# Editing a nanobody against a HicB family antitoxin

The target is a toxin-antitoxin system HicB family antitoxin from Bdellovibrionota.

Target sequence: MKTLKEFVNKYSYNIEFDSDDNIYIARCAELPSLAAHGKTQEDALKKIKVAVLGALEWIKEEGDEIPEPFCLHKFSGEFRVRMPPEKHRKIAIEANLQGVSMNQFIVSKL

Starting nanobody, numbered sequentially along the chain: EVQLVESGGGVVQPGGSLRLSCVASRIGFRYGEIAWYRQTPGNQRDWLATIVGRTDTDYADSVKGRFTVSRDNAKNTVYLQMNSLRPEDTALYYCRDFSGNYWGQGTLVTVSS

Structure prediction before any mutation:
Amino acid sequence: MKTLKEFVNKYSYNIEFDSDDNIYIARCAELPSLAAHGKTQEDALKKIKVAVLGALEWIKEEGDEIPEPFCLHKFSGEFRVRMPPEKHRKIAIEANLQGVSMNQFIVSKL
Amino acid sequence: EVQLVESGGGVVQPGGSLRLSCVASRIGFRYGEIAWYRQTPGNQRDWLATIVGRTDTDYADSVKGRFTVSRDNAKNTVYLQMNSLRPEDTALYYCRDFSGNYWGQGTLVTVSS
């Protein structure tokens, strides 16, 4: 990744319609505190990219690390989950009743 | 918790100037879209101006050329510079953060001779 614009173009964006204000609101997964709006999906995407570029310039000026695009990050598919013991028991019982592992049960609910 | 605090309102004569401030503590405030609105009693809030990123700005026709939005990221502050004020600019002024549809409490601007 050689430029901030390359980061911006590889980030993941979500655009949703807000019926209360009849606008589209865009967000960036790698910088989840940012949002911007547009009257169209295209305008909202354009605006959030402007916001993200500004944020990356600030992060770089502060000497902080630029977030890696999720699409370029290698995920192992494994991570550790902590939960209340009662939820653990519920998952164990339900997985057993369905004849699957707890892992299979959890993944099926995603 | 996110809180937006507007300040800088007051009483000013026609033709005068005021600078409003919008301050928040959250990091997304520095880069995301922040907009200014105003409201008179019995009416909906009217959009006035917006800033996205560092310098991408836009204005409603009613204030273009008189109002300027800017931001100071070191202070987590967005400003509305209001020049050549008119009696019809009398209103309660709000800032809005689009990240969670957050609004401030408003700051009152009264333009009267």

All structures and binding changes reported here were predicted by computation, not measured.

## Trial 1

Three nanobody edits came together: R to Y at position 54, F to H at 98 and G to S at 100. Predicted binding moved sharply downward. R54, in CDR2, had formed salt bridges with target E57 and E61. In CDR3, F98 had rested against target I23, A35 and H37, while G100 grazed target R27. The variant could not be placed reliably on the target, and no single edit could be blamed.

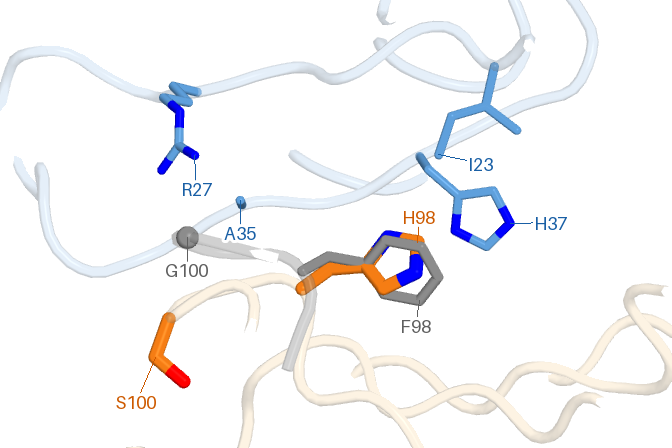
F to H at 98 and G to S at 100 near target I23, R27, A35 and H37, with old side chains gray, new ones orange and target residues blue. Each close-up shows one of several predicted models, with close polar atoms joined by dashes; the description keeps to bonds found in a majority of the models.

## Trial 2

With R to K at position 54, predicted binding stayed put. Lysine preserved the positive charge and the salt bridges to target E57 and E61, and also leaned against E57. The two basic side chains appeared interchangeable here, and the starting design remained the current lead.

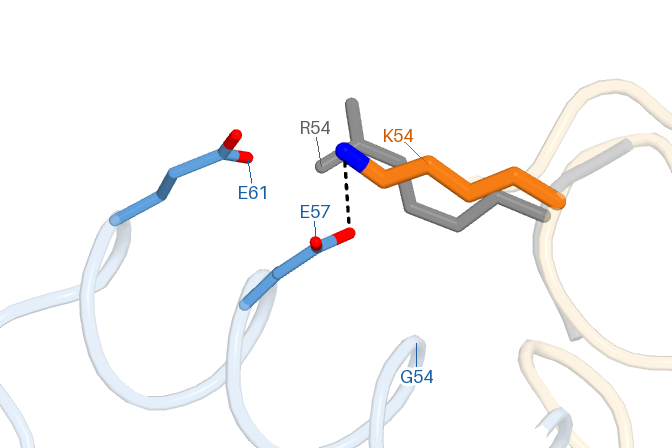
R to K at position 54, with target G54, E57 and E61.

## Trial 3

The variant with I to V at position 27, G to T at 53 and N to S at 101 was predicted to be affinity-lowering. Nanobody V27 lost a faint contact with target S33, and S101 brushed target D18, I25 and R27 instead of D21. T53 pressed against target A51 and G54, where glycine had only skimmed the helix.

Nanobody R30 gained a salt bridge to target E62, and R54 reached target W58. However, nanobody Y31 lost its packing with target G54, and V52 with target K47 and V50. Threonine may have displaced its neighbors, but it was not tested alone.

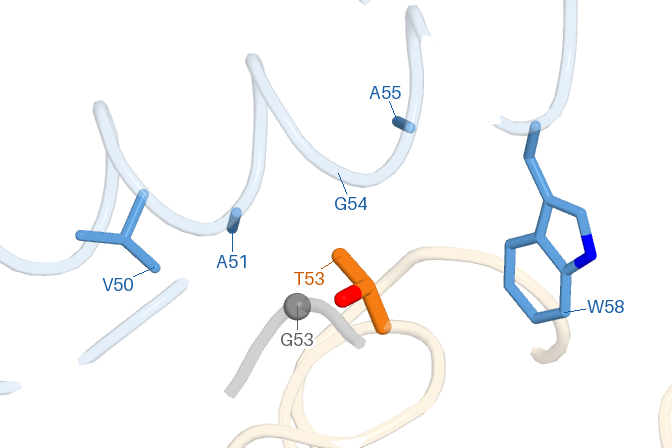
G to T at position 53, with target V50, A51, G54, A55 and W58.

## Trial 4

Computed against the current lead, F to T at position 98 was strongly negative for binding. No dependable complex emerged. Threonine is small and partly polar, so it probably could not cover target I23, A35 and H37 as the broad phenyl ring had. This also offered a possible explanation for trial 1.

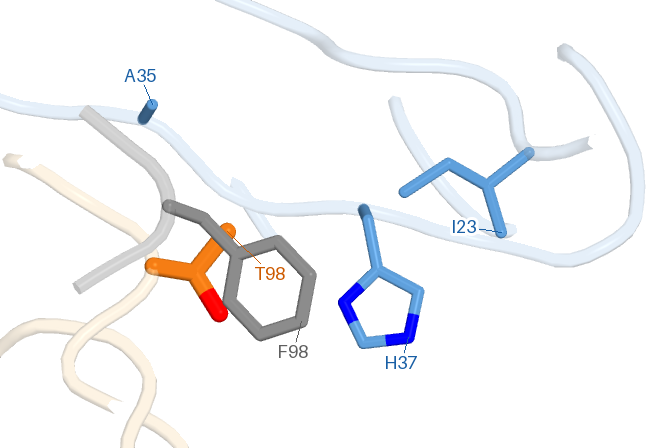
F to T at position 98, with target I23, A35 and H37.

## Trial 5

With G to Y at position 32, G to I at 53 and N to K at 101 in place, predicted binding fell steeply. The nanobody's placement became uncertain. Its G32 had sat close to target L34, A35 and A51, G53 close to V50 and A51, and N101 just within reach of D21. Bulky replacements for the glycines may not have fitted, although the edits could not be separated.

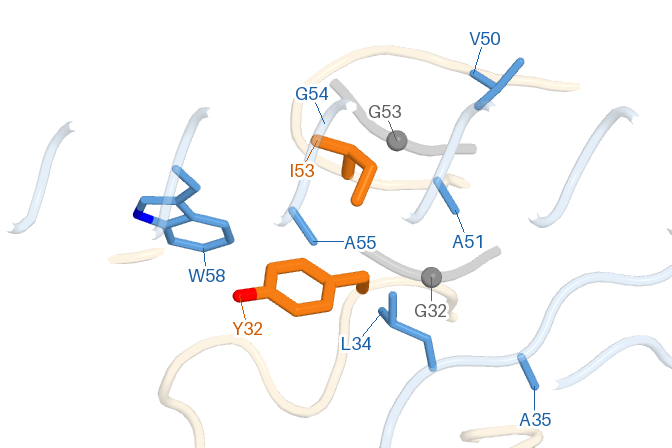
G to Y at 32 and G to I at 53, with target L34, A35, V50, A51, G54, A55 and W58.

## Trial 6

The combination of G to T at position 28, G to M at 32 and F to I at 98 was predicted to be highly unfavorable. Again there was no trustworthy binding arrangement. Nanobody G28 had lightly touched target S33 and L34, so both CDR1 edits added bulk near that target loop. Isoleucine kept position 98 hydrophobic but removed its flat ring. Crowding, loss of the ring or both could have been responsible.

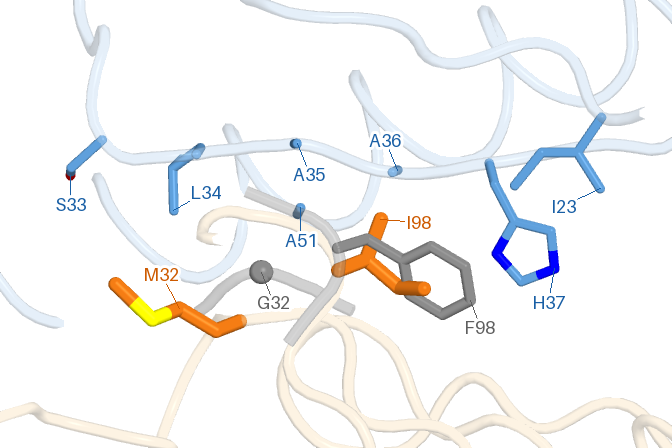
F to I at 98 and G to M at 32, with target I23, S33, L34, A35, A36, H37 and A51.

## Trial 7

For Y to F at position 31, the predicted direction of binding was upward. This CDR1 tyrosine had packed against target L34, G54, A55 and W58 and hydrogen-bonded to W58. Phenylalanine kept the packing with G54, A55 and W58 but gave up the rest.

Lost contacts alone do not explain a gain. One possibility is that, on this largely nonpolar patch, stripping water from the hydroxyl cost more than its hydrogen bond repaid. The F31 variant became the current lead.

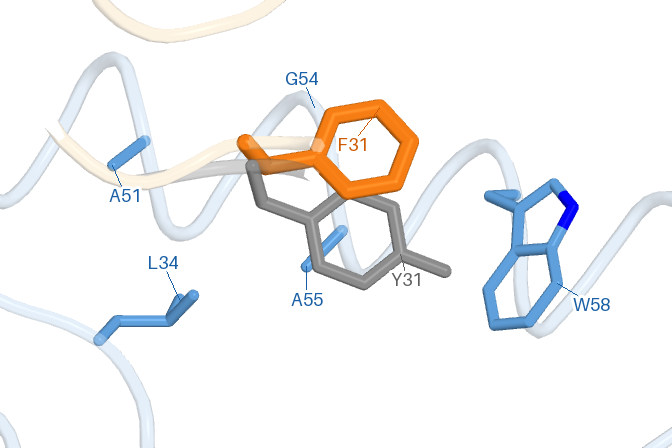
Y to F at position 31, with target L34, A51, G54, A55 and W58.

## Trial 8

After N to Y at position 101, modelled binding was about unchanged. The new CDR3 ring lay against target I25, replacing a marginal contact with D21. Elsewhere, target K47 switched its salt bridge from nanobody D56 to E33. The added packing brought no evident net benefit, and the edit was not kept.

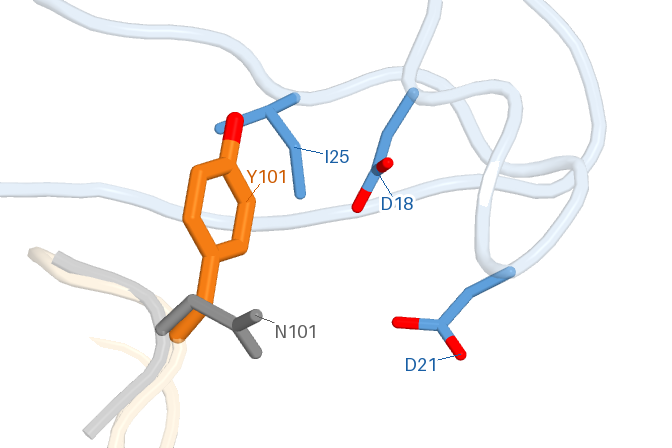
N to Y at position 101, with target D18, D21 and I25.

## Trial 9

The variant with R to P at position 54 was predicted to be affinity-preserving. Proline abandoned the salt bridges to target E57 and E61 and only grazed target G54. Those bridges therefore looked dispensable, perhaps because water competes well for exposed charges. The current lead kept its arginine.

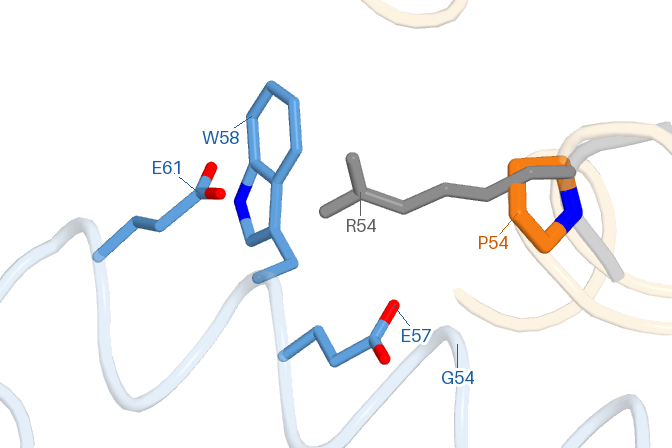
R to P at position 54, with target G54, E57, W58 and E61.

## Trial 10

R to I at position 96 was computed to be far worse for binding than the current lead. The CDR3 arginine had formed a salt bridge with target D21, whereas isoleucine made no lasting contact with the target. Target K47 again switched from nanobody D56 to E33, but that swap had been tolerated in trial 8. Losing the D21 pairing was the likelier cause, suggesting that salt bridges differed greatly in value across this interface.

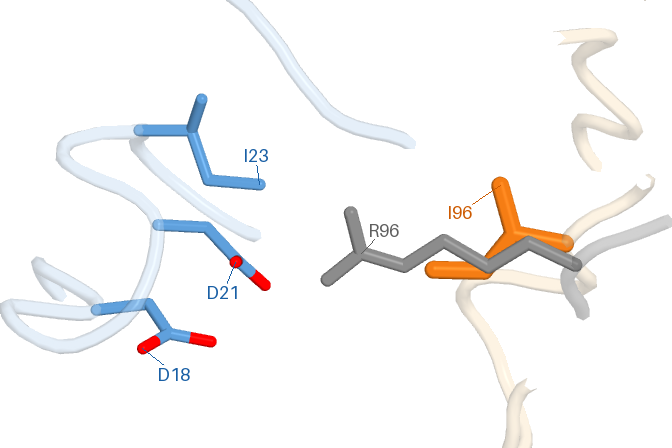
R to I at position 96, with target D18, D21 and I23.

## Trial 11

With V to D at position 52 in place, predicted binding dropped heavily. The CDR2 valine had nestled against target K47, V50 and A51, and the variant yielded no credible complex. Despite the nearby lysine, aspartate probably suited the site poorly because it would put a charge against the nonpolar side chains of V50 and A51.

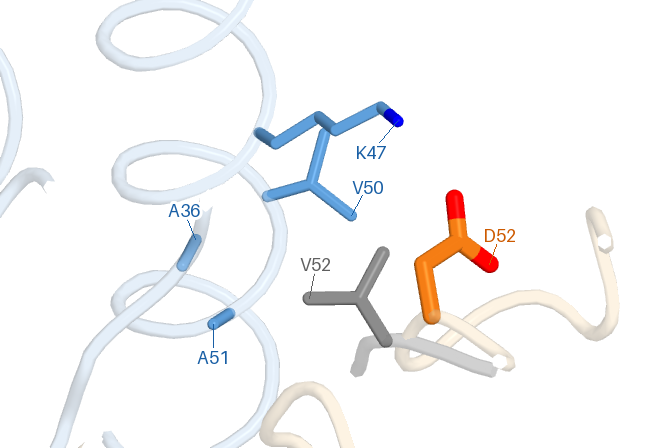
V to D at position 52, with target A36, K47, V50 and A51.

## Trial 12

R to G at position 26 had essentially no predicted effect on binding. Removing this CDR1 side chain eliminated a hydrogen bond to the backbone of target S33, while nanobody F98 regained packing with target A35. The hydrogen bond was apparently either minor or easily offset. The edit was not carried forward.

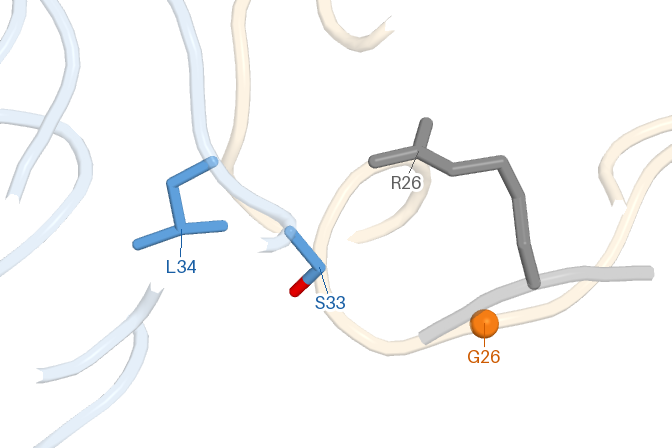
R to G at position 26, with target S33 and L34.

## Trial 13

For D to L at position 56, predicted binding showed no clear movement either way. Leucine retained this CDR2 position's packing with target V50 but could not form the salt bridge to target K47. Nanobody E33 took over that pairing, which may have cushioned the loss. Position 56 evidently did not need a charge, though the current lead stood.

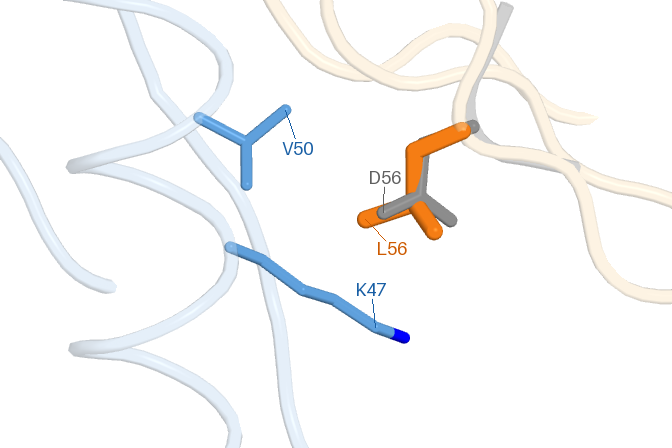
D to L at position 56, with target K47 and V50.

## Trial 14

With D to F at position 56, D to E at 58 and S to G at 99, predicted binding went up. Nanobody F56 packed against target K47 and V50. Where nanobody D58 had made no consistent contact, the longer E58 formed a salt bridge with K47, although it also approached the like-charged target D43.

Nanobody G99 preserved the backbone hydrogen bond to target R27, which needs no side chain. Its neighbor F98 added a backbone hydrogen bond to R27 and packing with A35, while losing I23. A ring against the lysine's hydrocarbon stem and an acid at its tip make a plausible pairing, but no edit could be credited alone. All three entered the current lead.

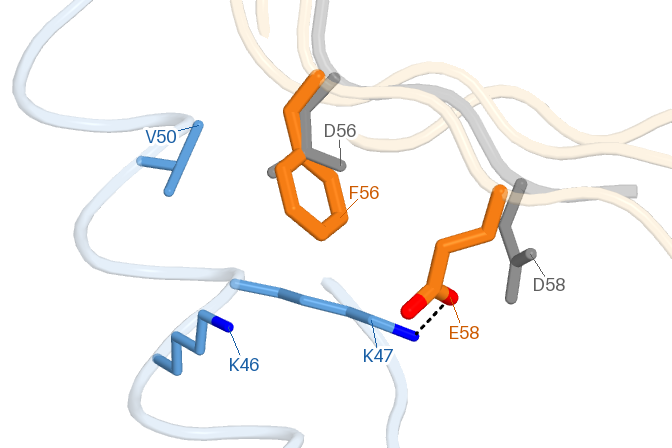
D to F at 56 and D to E at 58, with target K46, K47 and V50.

## Trial 15

The variant with E to D at position 33 was predicted to be affinity-enhancing. In CDR1, the shorter acid kept the backbone-to-backbone hydrogen bond with target A35, the packing with A36, and the hydrogen bonds to H37 and its backbone.

It stopped packing against H37, while nanobody T50 began to, and F98 recovered its contact with target I23. Aspartate may have provided the same polar links while letting its neighbors settle closer. This variant became the current lead.

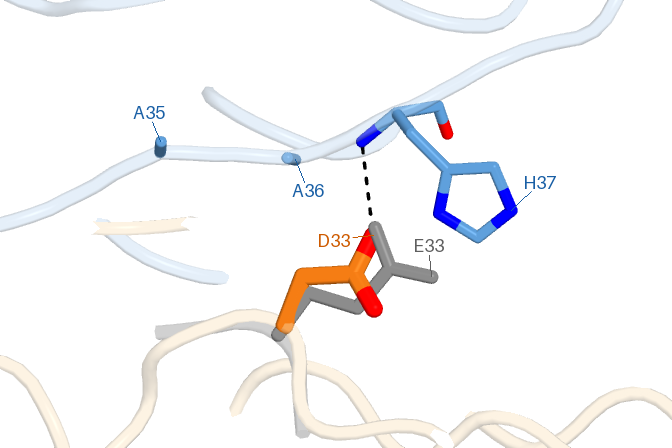
E to D at position 33, with target A35, A36 and H37.

## Trial 16

Computed against the current lead, R to L at position 30, F to W at 31 and G to V at 53 were together strongly negative for binding. Nanobody L30 still lay against target W58. W31 kept target A55 and W58 but traded G54 for L34. V53 packed against target V50, A51 and G54, and D33 gained packing with H37.

Meanwhile, nanobody R26 lost its hydrogen bond to target S33, V52 its packing with K47, and R54 its salt bridge to E57. As in trial 3, extra bulk at 53 coincided with V52 losing contact, hinting at crowding, though the other edits may have contributed. None was kept.

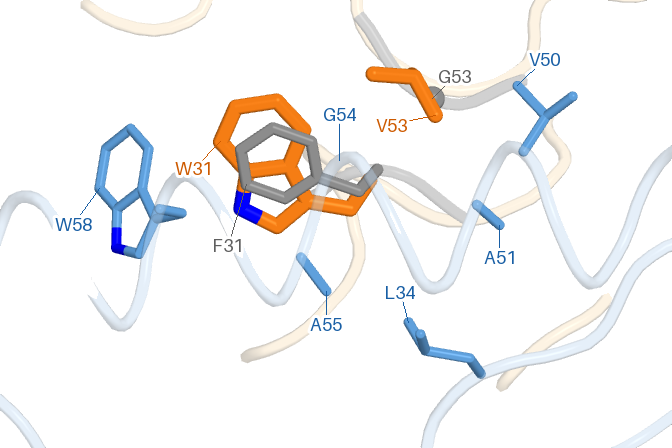
F to W at 31 and G to V at 53, with target L34, V50, A51, G54, A55 and W58.

## What this target wants

The best design came from trial 15 and carried Y to F at position 31, E to D at 33, D to F at 56, D to E at 58 and S to G at 99. Its interface was modelled with confidence, and its predicted binding was far better than the starting design's.

Final sequence: EVQLVESGGGVVQPGGSLRLSCVASRIGFRFGDIAWYRQTPGNQRDWLATIVGRTFTEYADSVKGRFTVSRDNAKNTVYLQMNSLRPEDTALYYCRDFGGNYWGQGTLVTVSS

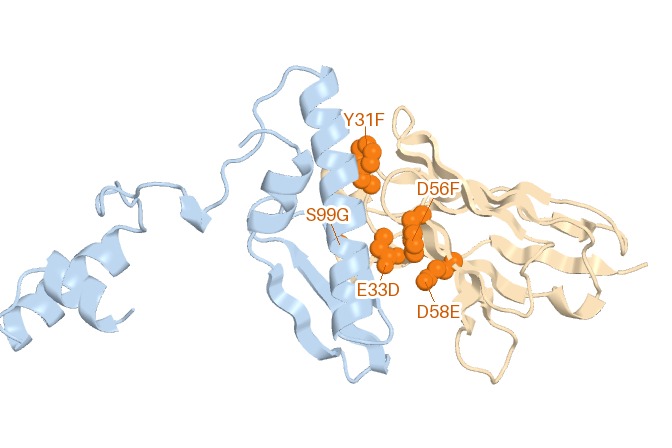
The final complex, with the target pale blue, the nanobody pale orange and side chains that differ from the start shown as orange spheres.

The predictions favored nonpolar side chains at three nanobody positions: phenylalanine at 31 against target G54, A55 and W58; valine at 52 against K47, V50 and A51; and phenylalanine at 98 against I23, I25 and H37. They also favored a short acid at 33 for hydrogen bonding to target H37, and arginine at 96 opposite target D21. Nanobody F56 and E58 around target K47, with G99 beside target R27, were supported only as a set.

Nanobody positions 26, 54 and 101 were more forgiving. The predictions argued against an acid at 52, a small polar residue at 98 and removing the arginine at 96. They also suggested keeping the glycines at 32 and 53: every variant that enlarged either fared worse, though always alongside other edits.